The target was the bacterial late competence development protein ComFB: MELHNYMEDAVSKNIDRILDRYKNVCKCNKCKLDITAIALNNLPPRYTVTEKGKLFTKVRELEPQYEVDIIREITKAIKIVSTQPHHE

The starting design was an 89-residue minibinder: NSLEDKDFDIDLFRFAIRRLFLDHFPNDPRLAERLTSEVHRELKRAFRRSEKDDEALYEAVYFFVRDFRREPGEANARRILARALRILQ

Computed backbone of the complex, before any changes:
Amino acid sequence: MELHNYMEDAVSKNIDRILDRYKNVCKCNKCKLDITAIALNNLPPRYTVTEKGKLFTKVRELEPQYEVDIIREITKAIKIVSTQPHHE
Amino acid sequence: NSLEDKDFDIDLFRFAIRRLFLDHFPNDPRLAERLTSEVHRELKRAFRRSEKDDEALYEAVYFFVRDFRREPGEANARRILARALRILQ
């Protein structure tokens, strides 16, 4: 049994697909973590107690409304991170 | 803010729309796919012609999903879509 916020897995599941659509955005691990942190801080957490190995099943059960919010917050986070001047 | 950027933004939401219809029509996946394609196509057409930004697209998709969950049904999907498209006008 473990306590986990499965929004972390939901963001991780979607972030690469969304990032692949952006040509001029840094996709390094640091930038991905920054994007992930911003998105998670703007999403309601979904803590659950699960058996090990069943967490990704919980992610697949997310309601479609949450997926719209996840896409929105990842997209907003990409725009925030991509405007940082250190990439110039 | 090219037409390619607008097509890209709408394609991101196709998964959410598809899951909505598959969850509601689990015994008729062909209907779910037709409705997904129709909603996606109409949002794409409206957003490509719109002067509004991607926040308006998010709003249109968000309220479509919310309203359909409250009043599901094939005929309701088209009525709710028409209402959501006004956000992009």

The site was mostly helical, spanning target residues R17 to Y22 and L62 to K79. Its nonpolar side chains, including I18, P64, V68 and I71, lay among charged ones such as R21, E67, R72 and K79. All structures and outcomes here were computed, not measured in experiments.

## Variant 1: F8I

F8 sat in binder helix 1, and its contacts were unknown because the starting design could not be placed reliably. The predicted verdict on F8I was improved binding, and it became the working design. I8 rested against target R21 and Y22, where a smaller aliphatic side chain may have fitted more easily than a ring.

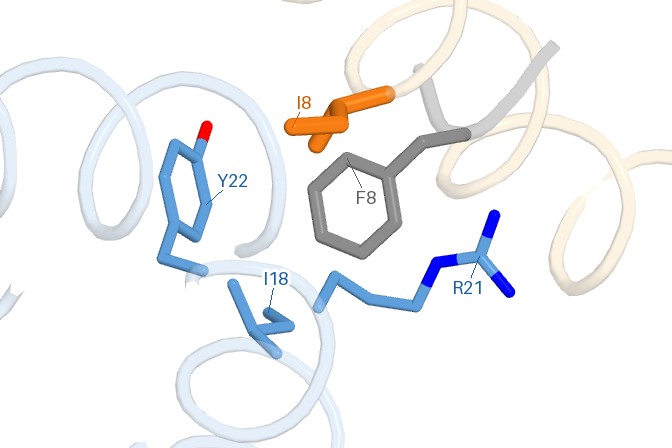
F8I beside target I18, R21 and Y22, with the old side chain gray, the new one orange and target residues blue. In every panel, a dashed line is a polar contact in that particular model; the discussion ignores those that don't recur across predictions.

## Variant 2: D11K and D54K

Binder D11, in helix 1, formed a salt bridge with target R21, and D54, in helix 3, formed one with target K79. Predicted affinity was severely compromised by the two lysines. No dependable pose remained. Charge repulsion was the likely cause, though this variant could not apportion the blame.

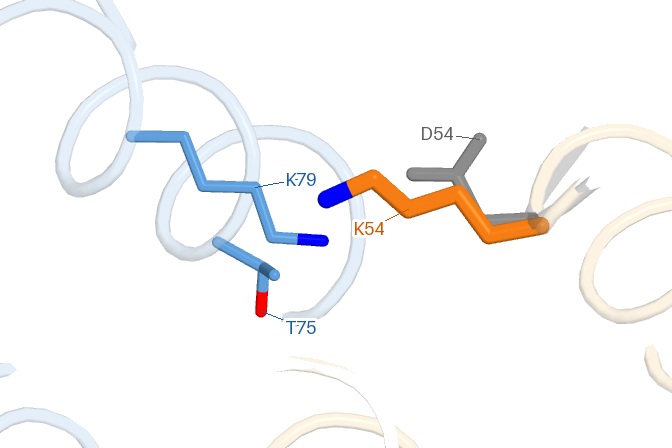
D54K near target T75 and K79, with the variant laid onto the earlier design's pose.

## Variant 3: V61W and R66H

In binder helix 3, V61 touched target V68, and R66 shared a backbone hydrogen bond with target Q65. In silico, the pair lowered affinity, and the binder's placement became uncertain. Tryptophan may have been too bulky, but neither mutation was tried alone.

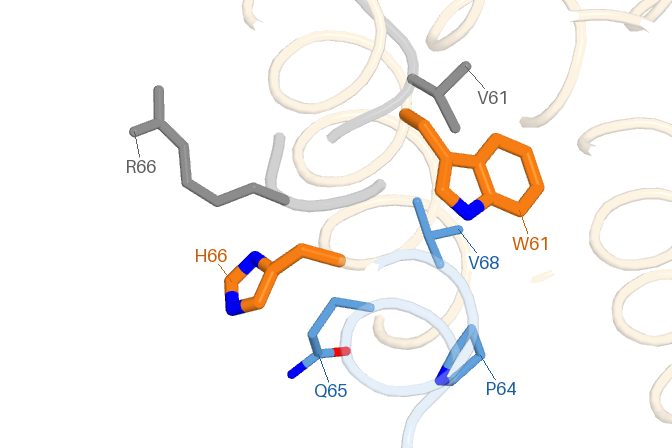
V61W and R66H with target P64, Q65 and V68.

## Variant 4: Y58Q

Y58, in binder helix 3, lay across target V68, D69 and R72 and hydrogen-bonded to D69. Next to the working design, Y58Q was predicted to bind worse. It gave no trustworthy pose. Glutamine can hydrogen-bond too, but probably could not replace the ring's broad packing surface.

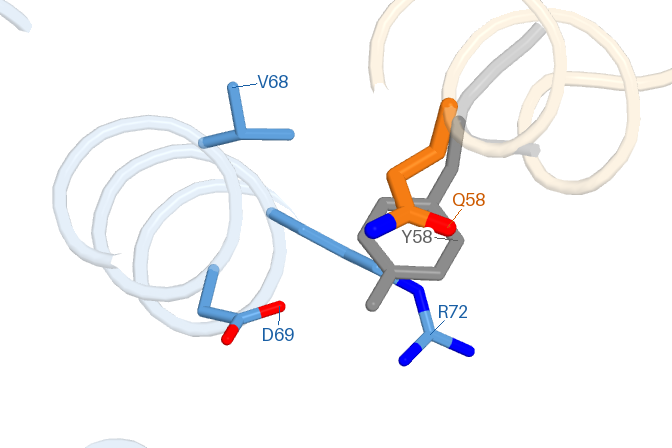
Y58Q with target V68, D69 and R72.

## Variant 5: V65E

Binder V65, further along helix 3, nestled against target P64 and Q65. Swapped into the working design, V65E impaired modelled binding and left the docking unresolved. The likely cost was stripping water from a carboxylate in a spot that suited valine.

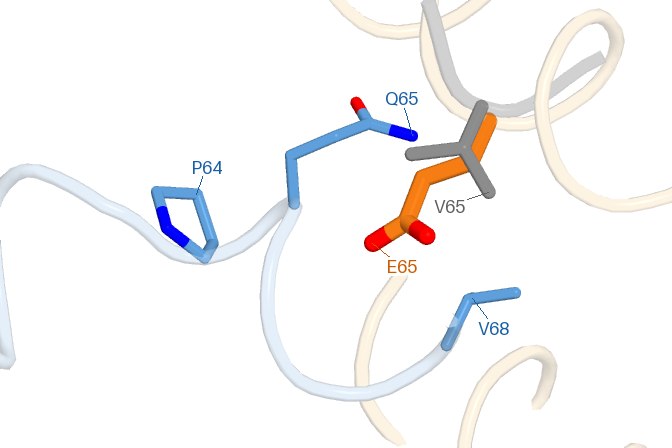
V65E with target P64, Q65 and V68.

## Variant 6: E55R

E55, in binder helix 3, made a salt bridge with target R72. Reversing its charge seemed not to matter for predicted binding, and the mutation was not kept. R55 only grazed R72, so the bridge probably contributed little, and the flexible arginine may have kept its charge clear.

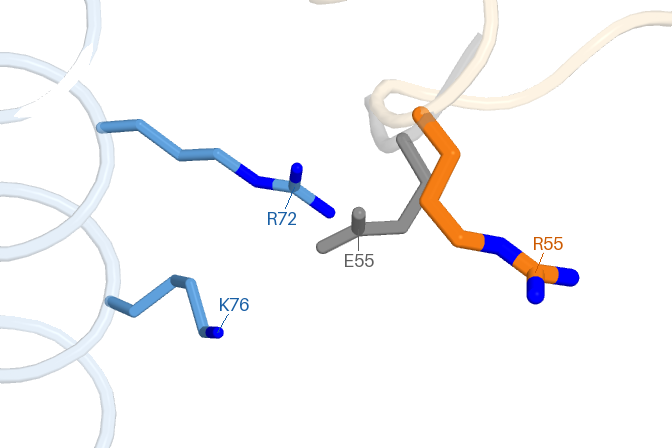
E55R with target R72 and K76.

## Variant 7: V65Q

This mutation put a neutral amide where binder V65 met target P64 and Q65. The computed verdict was weaker binding, with no reliable pose. Since glutamine fared poorly as well, length or polarity seemed a better explanation at this position than charge alone.

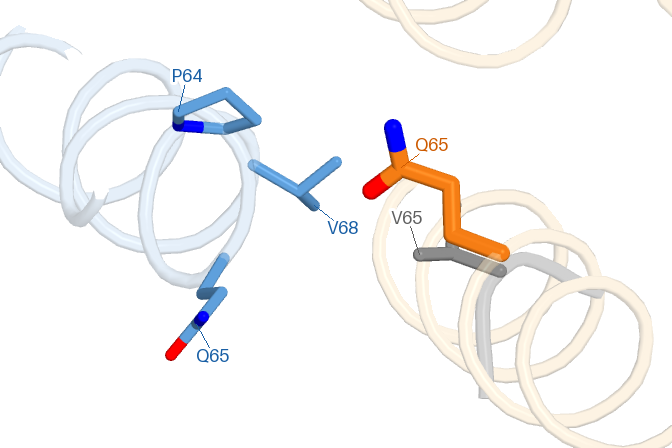
V65Q with target P64, Q65 and V68.

## Variant 8: D54K

Here binder D54, the partner of target K79, became lysine on its own. Predicted affinity fell sharply, and the binder could not be placed with confidence. This reversal was thus enough for a large loss, presumably because it replaced an ion pair with two opposed lysines.

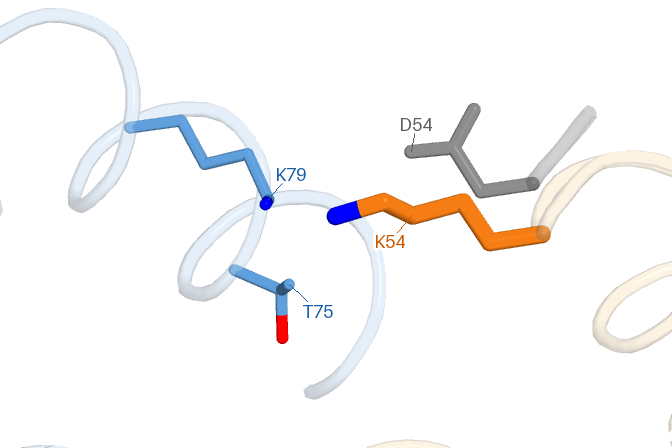
D54K with target T75 and K79.

## Variant 9: D9L

D9, in binder helix 1, only brushed target Y22 and T75. In silico, D9L raised affinity greatly, and it joined F8I in the working design. L9 packed against T75. Leucine probably offered the threonine's methyl group a nonpolar partner while removing a poorly paired charge from the interface.

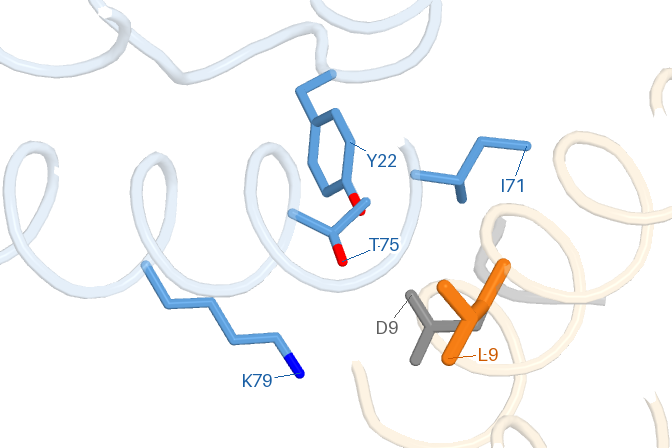
D9L with target Y22, I71, T75 and K79.

## Variant 10: A16P

A16, in binder helix 1, touched target E67. The A16P variant was predicted to bind about as well as the working design and was set aside. P16 reached target P64, V68 and I71 as well as E67. Binder E55 gained a salt bridge to target K76, while binder Y58 traded its V68 packing and D69 hydrogen bond for contacts with target T75 and K76. These shifts, and proline's usual cost in a helix, may have cancelled out.

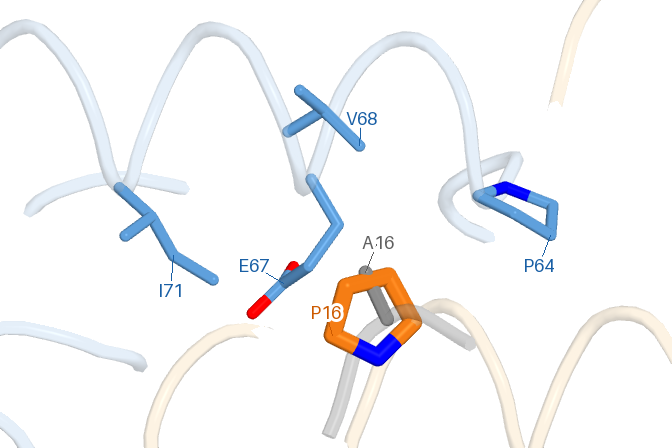
A16P with target P64, E67, V68 and I71.

## Variant 11: D11R

Binder D11 lay against target R21 and paired with its charge. Introduced into the working design, D11R badly impaired modelled binding. R11 brought a positive charge close to R21, so an attraction had most likely become a repulsion.

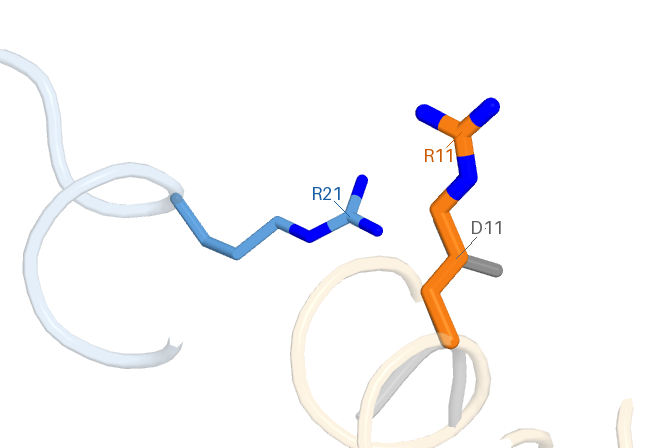
D11R with target R21.

## Variant 12: F13V

F13, in binder helix 1, covered target V68 and I71. Valine there seemed to hurt predicted binding a great deal. V13 scarcely reached I71, binder R19 lost contact with target P64, and the hydrogen bond from binder Y58 moved from target D69 to T75. The short side chain probably left the hydrophobic patch underfilled.

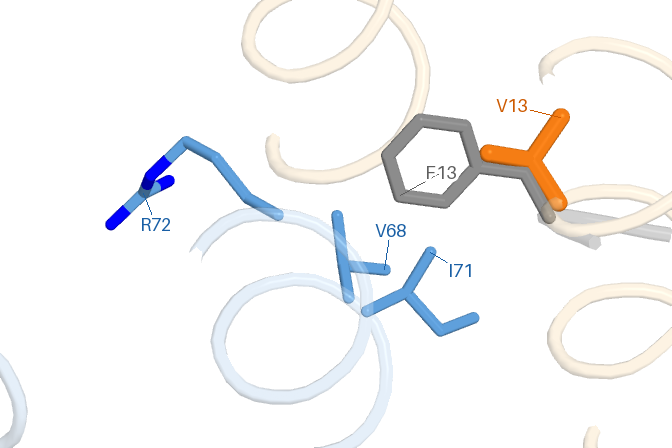
F13V with target V68, I71 and R72.

## Variant 13: V65N

Asparagine, a shorter amide than glutamine, replaced binder V65 against target P64 and Q65. The prediction was worsened binding. N65 only skimmed target V68. Binder L20 lost target P64 and binder Y62 lost target Q65, although binder E55 gained a bridge to target K76. With glutamate, glutamine and asparagine all unfavorable, polarity looked like the shared problem.

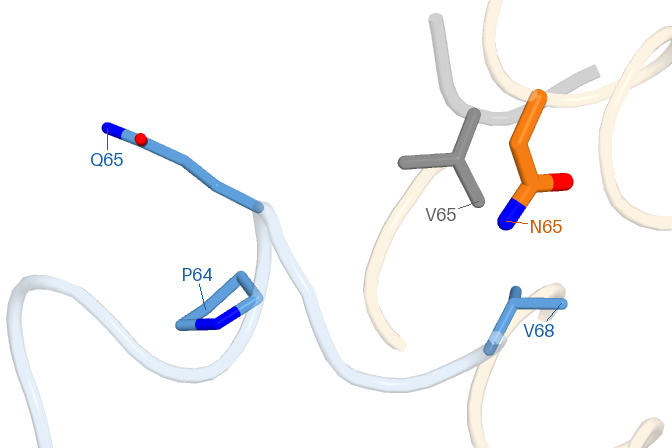
V65N with target P64, Q65 and V68.

## Variant 14: F13Y and A16P

In binder helix 1, F13 contacted target V68 and I71, and A16 contacted target E67. Predicted affinity improved with the pair, and both entered the working design. Y13 kept the ring's contacts, P16 spread over target P64, E67, V68 and I71, and binder R69 gained a salt bridge with target E63. Proline alone had been neutral, so tyrosine apparently mattered, but whether it needed the proline was untested.

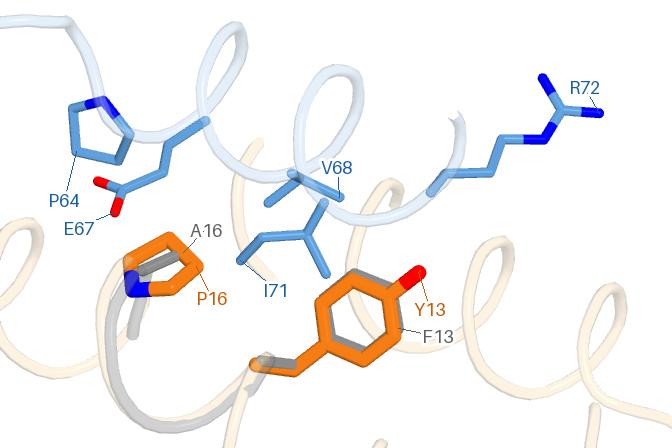
F13Y and A16P with target P64, E67, V68, I71 and R72.

## Variant 15: R66K

Binder R66 met target Q65 through a backbone hydrogen bond. In silico, R66K left affinity essentially unaltered, and it was not adopted. K66 made the same bond, which apparently did not depend on which long, basic side chain was present.

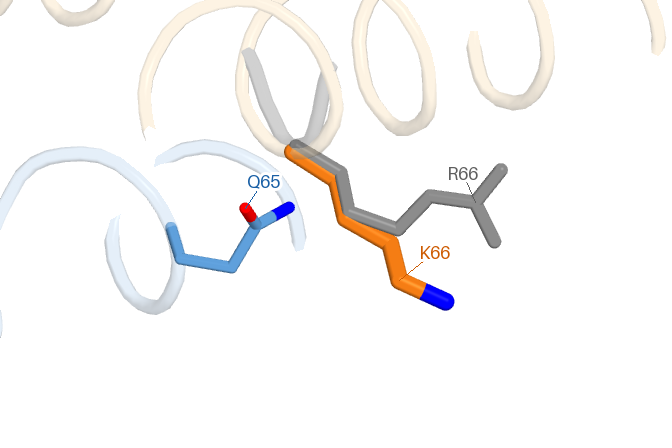
R66K with target Q65.

## Variant 16: D23E and S37N

D23, in binder helix 1, made marginal contact with target P64, and S37, in helix 2, had no consistent target partner. The variant was predicted to bind about as well as the working design, which stayed unchanged. Both new residues remained peripheral, probably explaining the indifference. Binder R19 exchanged target P64 for contact with E61 and a salt bridge to E67.

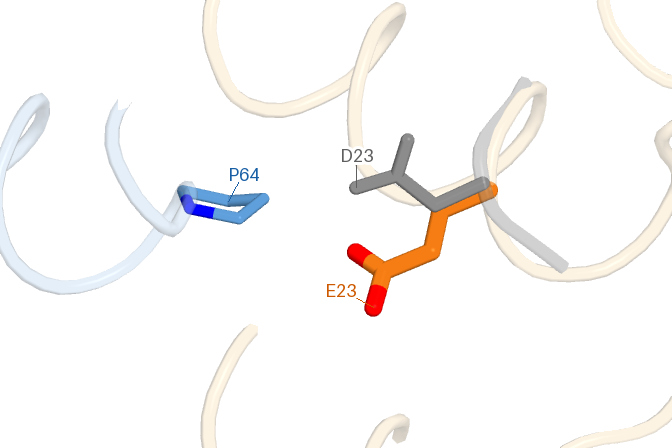
D23E with target P64.

## Variant 17: I8L

Binder I8 leaned on target R21 and Y22. Swapping in leucine did not appreciably alter modelled binding, and isoleucine was retained. L8 touched the same residues, although binder D11 lost its packing against R21. The position seemed to accept either aliphatic shape.

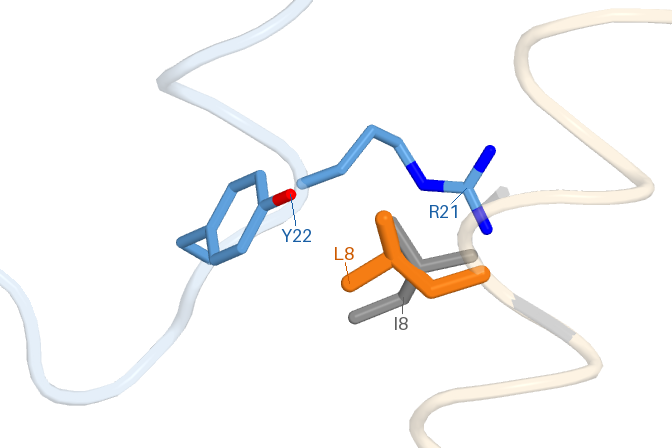
I8L with target R21 and Y22.

## The final design

The best design was variant 14, carrying F8I, D9L, F13Y and A16P. It had a confidently modelled interface and was predicted to bind far better than the start.

Its sequence was: NSLEDKDILIDLYRFPIRRLFLDHFPNDPRLAERLTSEVHRELKRAFRRSEKDDEALYEAVYFFVRDFRREPGEANARRILARALRILQ

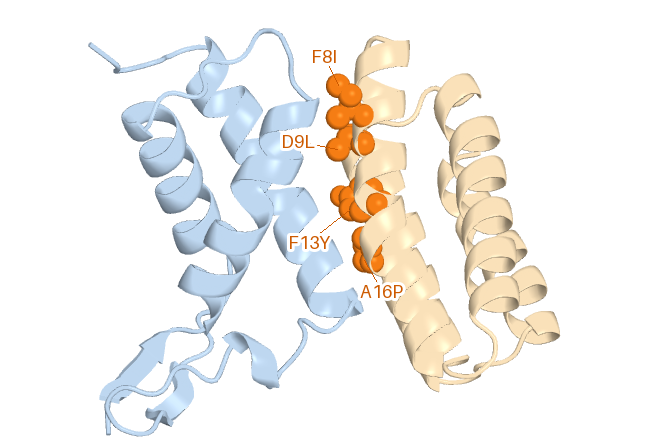
The whole final complex, with the target pale blue, the binder pale orange and side chains that differ from the start as orange spheres.

## What ComFB wants from a binder

The predictions favored a largely nonpolar face built from binder helices 1 and 3. On helix 1, that meant isoleucine or leucine at 8 against target R21 and Y22, leucine at 9 against T75, and an aromatic ring at 13 over V68 and I71, best as tyrosine accompanied by P16. On helix 3, it meant keeping Y58 and a compact hydrophobic residue at 65. Binder L12, F15, R19, L20, V61, Y62 and R69 also made contacts, but were not varied individually.

The predictions also favored acidic residues at binder positions 11 and 54, facing target R21 and K79, whereas binder positions 23, 37, 55 and 66 tolerated the mutations tried. The changes to avoid were positive charge at 11 or 54, a small side chain at 13, glutamine at 58, polar residues at 65, and V61W combined with R66H.